# Minibinder design against a Chloroflexota response regulator

The target is a response regulator from Chloroflexota.

Target sequence: MSNDSQAGRKRILIVDDSEDMRDLLAQILEEAEEYELLFAENGAQALHVSTSNQPDLILMDMSLPGMSGWDVVAQMRKMPEFLFTPIIAVTAHVSPEDQDRALAIGCNTHLGKPFDVVVVLDTIAELLEANTR

Starting binder: QPPPFNLNNVLRLGAEEQREEFLEAFDFSPEEAEDFAREQGYDSLEDFLDDVDRRAEANEAIIQRRRAQ

This is the structural model for those sequences.
């Protein structure tokens, strides 16, 4: 068990236009680990928060109104400082086609709604470990 | 248009091709790419791109494991 250190908690950005969904994900994450949570409710805010805070991982709702999660991911992956940042596509549609499309634009994996708490937490932990030097 | 440079598609490339696609994808001169790698804490662009491969392999393993489940 690691000590609570000043070296910092991992910072996770939750992007979803639904307040209920942001609250659910926050509750899941806060019970499992001492993460620092950041929030965005739309694509423009997601870009702003990401560039200002450099989160260690992003949960990206792909069905955002306006600037979609697909557009946000594509834009981030054109920025070299986000090459390594894990992005998990969150979607109600888990077809193999949607999964392949998410990977092609640069998401690391996907999570389907409704969430399995264990799958969410394990996926986050695995990606954080894999994308640390 | 070349495919985007991201961890899901770099393993299709040899080392020389990967370097060139990295430069093109981010519009870097060789000097700018070396500077970027050092700003990120790597000793060189070569070291940075070696770590790109390591991370891509790790992420691929995660993807394959989850698909098998």

All structures and binding outcomes here are computed predictions, and none has been measured.

## Helix 3 and the target's Pro80 loop

The first variant is p.Phe48Pro + p.Arg66His, both in binder helix 3. Phe48 rests against target Leu83 and Phe84, while Arg66 hydrogen-bonds to target Thr123 and forms a salt bridge with Glu126. Compared with the template (the best design so far), the pair produces far looser predicted binding. No reliable complex emerges, so new contacts cannot be assigned. Proline may disrupt the helix, and histidine is a shorter, mostly uncharged stand-in for arginine.

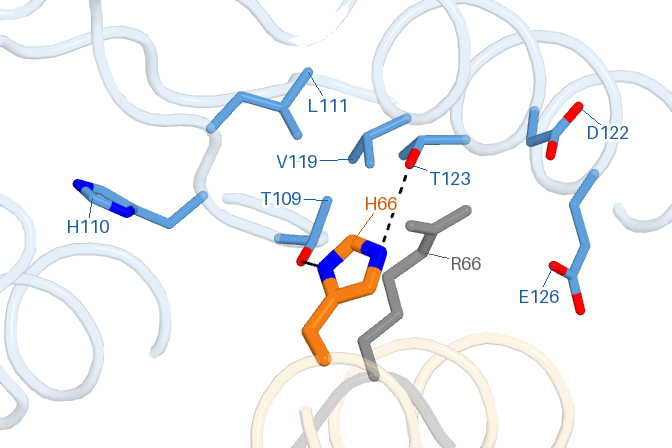
p.Arg66His near target Thr123 and Glu126, with the old side chain gray, the new one orange and target residues blue. The close-ups each come from a single predicted structure, whose polar contacts are dashed; the description keeps to bonds found in a majority of the models.

In p.Phe26Met + p.Phe28Leu, the original helix 1 Phe26 covers target Lys78, Met79 and Pro80, and loop residue Phe28 also meets Pro80. This variant performs far worse than the template in the prediction. Met26 reaches only Pro80 and Leu83, and Leu28 has no stable contact. The broad rings probably cover this target loop better than aliphatic chains do.

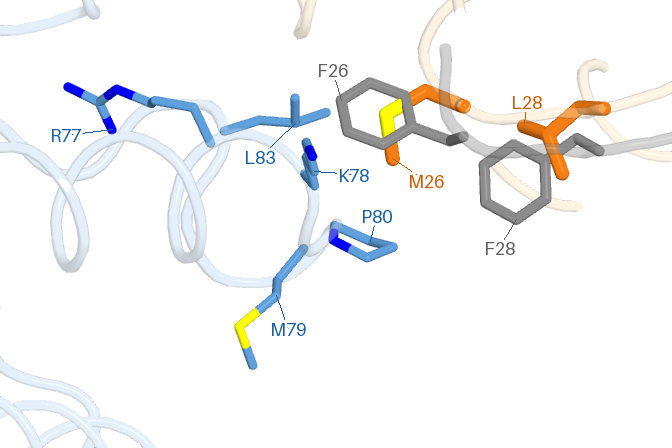
p.Phe26Met + p.Phe28Leu beside target Lys78, Met79, Pro80 and Leu83.

## The N-terminal loop and the middle of helix 3

Next is p.Asn6Thr + p.Ile62Phe. Asn6, in the binder's N-terminal loop, hydrogen-bonds to the target's Ala104 backbone and touches Gly106; Ile62, in helix 3, lies against target Glu126 and Leu127. This variant is predicted to bind better, and it becomes the template. Thr6 gives up the hydrogen bond but contacts Arg77 as well as Gly106, while Phe62 extends its reach to Thr109. Extra buried surface may explain the gain, though neither substitution can be credited alone.

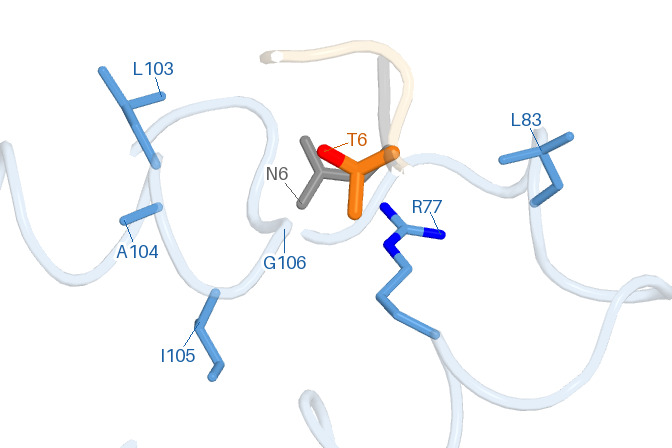
p.Asn6Thr near target Arg77, Ala104 and Gly106.

The substitution p.Asn59Gln lengthens a helix 3 side chain that, in the new template, hydrogen-bonds to target Asn108. The short version: likely better binding, so Gln59 is carried forward with Thr6 and Phe62. Glutamine retains that bond, adds one to the Asn108 backbone and nestles against the residue. Its extra methylene probably brings the amide within better reach.

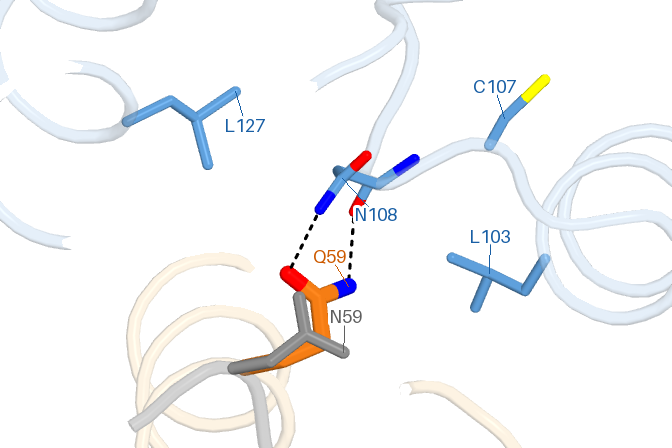
p.Asn59Gln beside target Leu103, Cys107 and Asn108.

In p.Asn8Ser + p.Phe26Leu, loop residue Asn8 starts out hydrogen-bonded to the backbone of target Leu103 and Cys107, and Phe26 covers target Lys78 to Pro80. The variant should bind far less tightly than the template. Ser8 still touches Leu103 but loses the hydrogen bonds, probably because it is too short. Leu26 keeps the old partners and adds Leu83, although it may fit them less closely than a ring.

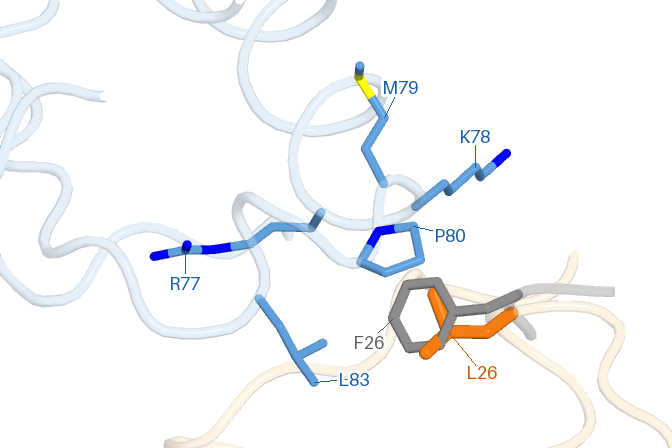
p.Phe26Leu against target Lys78, Met79, Pro80 and Leu83.

## Around target Phe84 and Pro80

The pair p.Leu7Phe + p.Arg54Ala alters a loop residue touching target Phe84 and a helix 3 residue lying along target Arg133. Predicted binding is far worse than the template's. Phe7 still meets Phe84, but Ala54 loses contact. Binder Thr6 also leaves target Gly106, and binder Asn8 loses its bond to Cys107, suggesting that the larger ring displaces the loop.

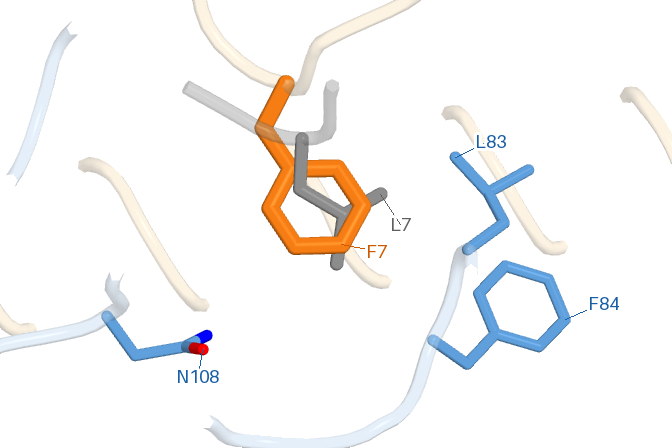
p.Leu7Phe near target Leu83, Phe84 and Asn108.

The variant p.Phe36Tyr + p.Phe48Tyr adds hydroxyls to two rings. Phe36, in helix 2, contacts target Pro80 and Glu81, and Phe48 contacts target Leu83 and Phe84. The pair produces equivalent predicted binding and is not adopted. Tyr36 stays on Pro80 and hydrogen-bonds to the Pro80 and Glu81 backbone, while Tyr48 keeps only Phe84. Gains and losses may cancel, or the retained rings may matter most.

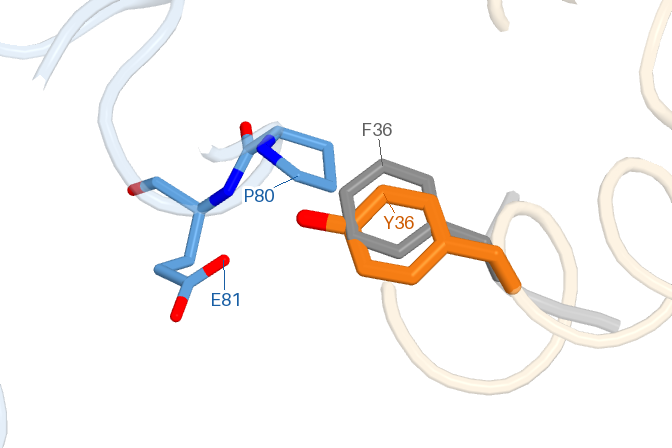
p.Phe36Tyr beside target Pro80 and Glu81.

In p.Phe26Tyr + p.Arg55Trp, the ring over target Lys78 to Pro80 changes along with helix 3 Arg55, which leans on target Phe84 and hydrogen-bonds to the side chain and backbone of Asn131. This variant performs far worse in the prediction. Tyr26 keeps its contacts and adds a bond to the target's Arg77 backbone. Trp55 touches Phe84 and Asn131 without hydrogen bonding, a plausible cause, though the tyrosine may contribute.

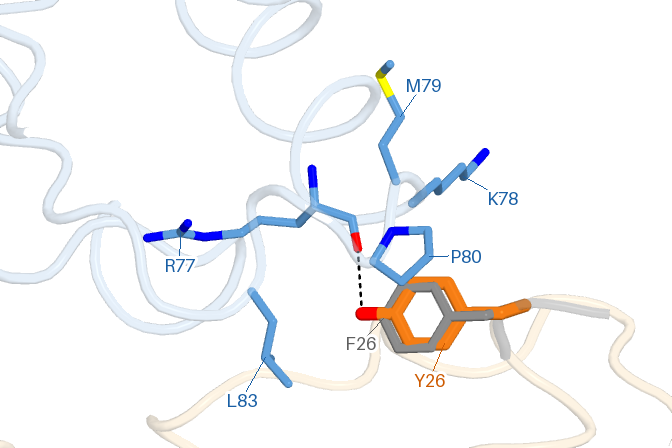
p.Phe26Tyr near target Arg77, Lys78, Met79 and Pro80.

The pair p.Phe26Ile + p.Phe36Val replaces the rings on target Lys78 to Pro80 and on Pro80 and Glu81, respectively. The model has it binding far worse. Ile26 makes no lasting contact, and Val36 retains only Pro80. These smaller, beta-branched side chains probably cannot span the gap to the target loop.

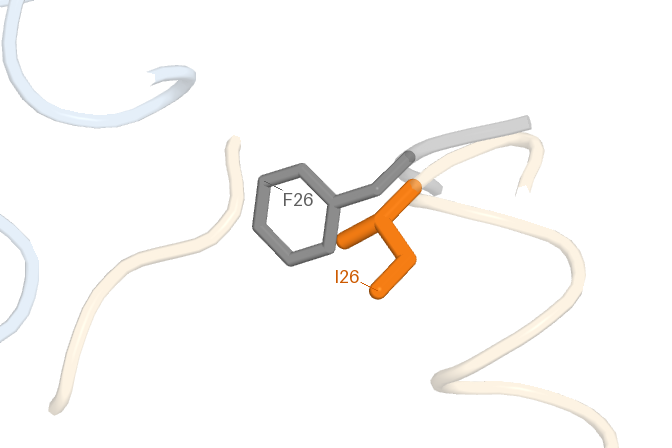
p.Phe26Ile, with the old binder superposed on the new pose and no target residues drawn.

In p.Leu7Ala + p.Asp51Met, Leu7 begins against target Phe84, while helix 3 Asp51 only grazes target Phe84 and Arg133. The likely result is far worse binding. Both Ala7 and Met51 contact Phe84, so the contacts offer little explanation. Alanine may bury too little of the ring, and the p.Leu7Phe variant hints that this position has a narrow size range.

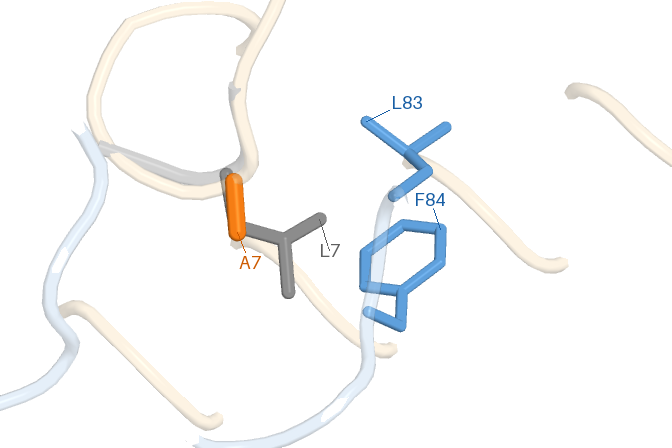
p.Leu7Ala near target Leu83 and Phe84.

## The target's C-terminal end and the interface rim

The variant p.Arg55Leu + p.Arg65Glu changes Arg55, which touches target Phe84 and hydrogen-bonds to Asn131, and Arg65, the helix 3 salt-bridge partner of target Glu126. It should bind far less tightly than the template. Leu55 touches both old partners but, like Trp55, forms no hydrogen bonds. Glu65 puts negative charge beside Glu126. Lost polar bonds and repulsion could each contribute.

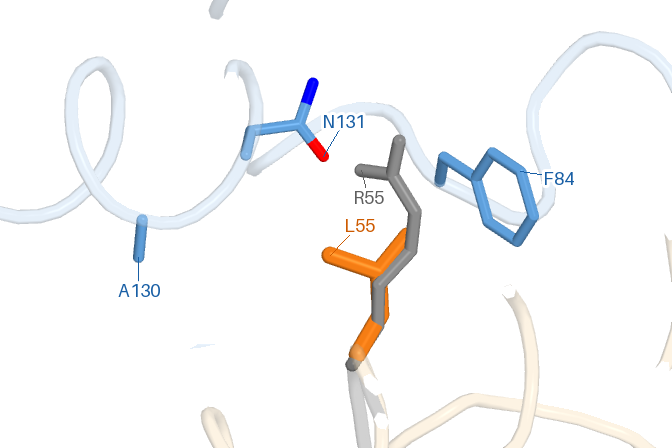
p.Arg55Leu beside target Phe84, Ala130 and Asn131.

The substitution p.Phe22Tyr concerns a helix 1 ring that just brushes target Leu83. Predicted binding is on par with that of the template, which is retained. Tyr22 is equally peripheral, so the hydroxyl probably finds little to do. Binder Arg54 slips off target Arg133 at no evident cost.

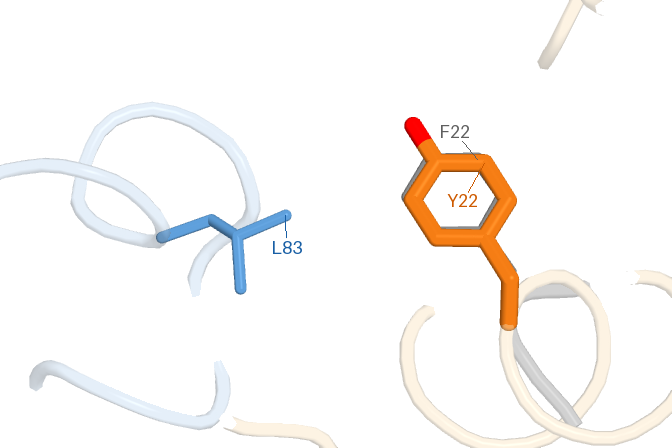
p.Phe22Tyr near target Leu83.

The substitution p.Gly41Val adds a side chain to a binder loop position with no stable target contact in the template. It produces equivalent predicted binding and is not kept. The Val41 backbone hydrogen-bonds to target Arg133, while binder Arg54 again loses that residue. Contacts with this chain end seem to count for little.

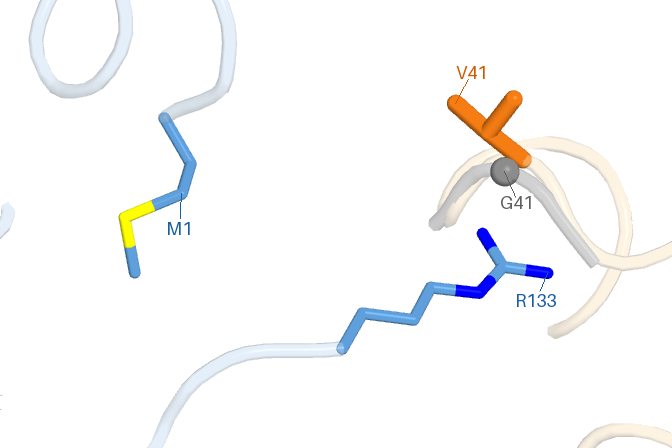
p.Gly41Val near target Met1 and Arg133.

In p.Gln40Asn + p.Ile63Met, helix 2 Gln40 has no persistent target partner, and helix 3 Ile63 sits against target Leu103. The variant performs on par with the template in the prediction and is set aside. Asn40 skims target Arg133, and Met63 keeps Leu103, suggesting that either hydrophobic chain serves. Binder Arg67 loses its salt bridge to target Asp100 with no clear net penalty.

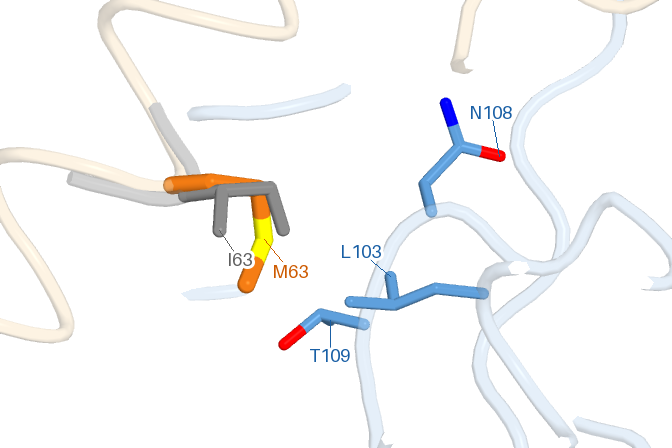
p.Ile63Met near target Leu103, Asn108 and Thr109.

## Helices 1 and 2 at target Pro80

The substitution p.Phe36Leu acts alone on the ring contacting target Pro80 and Glu81. This variant is expected to bind worse. Leu36 makes only glancing contact with Pro80 and none with Glu81. Since the Tyr36 variant holds level, a flat aromatic face against proline probably matters more than hydrophobicity alone.

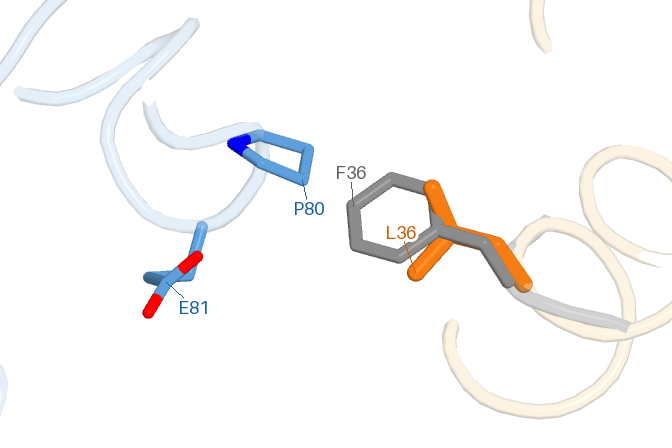
p.Phe36Leu beside target Pro80 and Glu81.

The pair p.Phe36Met + p.Glu39Leu changes that same ring on target Pro80 and Glu81, plus a helix 2 glutamate with no stable target contact. In short, binding is likely far worse. Neither new side chain holds on to the target, and binder Thr6 and Asn8 lose contacts too. Removing the ring may let the whole binder shift, though Leu39 could share responsibility.

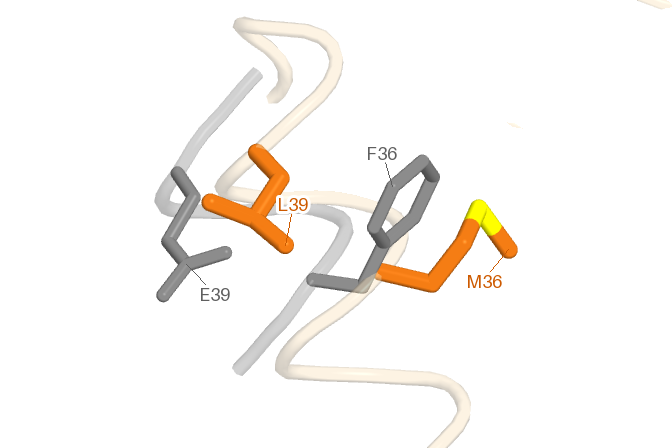
p.Phe36Met + p.Glu39Leu, with the old binder overlaid on the new pose and no target residues drawn.

The substitution p.Phe26Val changes only the ring covering target Lys78, Met79 and Pro80. The variant should bind far less tightly than the template. Val26 has no lasting target contact, and binder Phe28, Phe36 and Phe48 lose their contacts with target Pro80, Glu81 and Leu83, respectively. Phe26 therefore appears to seat the whole aromatic cluster.

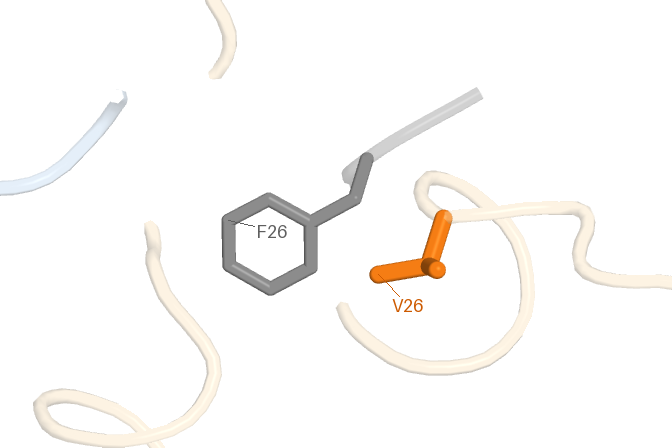
p.Phe26Val, with the old binder aligned to the new pose and no target residues drawn.

## What the target wants

The best design is p.Asn6Thr + p.Asn59Gln + p.Ile62Phe, which has a confidently modelled interface and is predicted to bind better than the starting binder.

Final binder: QPPPFTLNNVLRLGAEEQREEFLEAFDFSPEEAEDFAREQGYDSLEDFLDDVDRRAEAQEAFIQRRRAQ

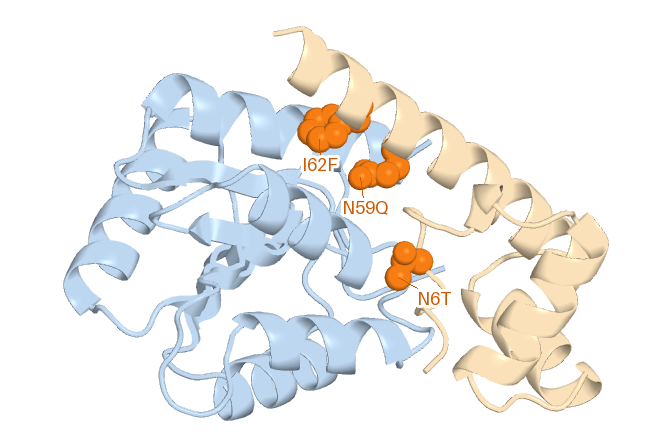
The final complex, with the target pale blue, the binder pale orange and side chains that differ from the start as orange spheres.

The predictions favor an aromatic cluster around the target's Lys78 to Phe84 loop. Phenylalanine is preferred at binder position 26, and a ring at 36, where single substitutions show the cost of going smaller and aliphatic. Phe28 and Phe48 complete the cluster, and tyrosines at 36 and 48 are tolerated together.

Along binder helix 3, the predictions favor Gln59 for hydrogen bonding to target Asn108. Evidence from paired substitutions also supports Phe62 over target Leu127, a hydrophobic residue at 63 against Leu103, Arg55 bonded to Asn131, and Arg65 and Arg66 near Glu126 and Thr123. In the binder's N-terminal loop, similar evidence supports Thr6, a medium-sized Leu7 against target Phe84, and Asn8 to reach the target backbone.

The predictions argue against removing the rings around target Pro80, putting proline in helix 3, trading hydrogen-bonding side chains for shorter or hydrophobic ones, and placing negative charge beside target Glu126. The substitutions tried at binder rim positions 22, 40 and 41 offer no predicted gain.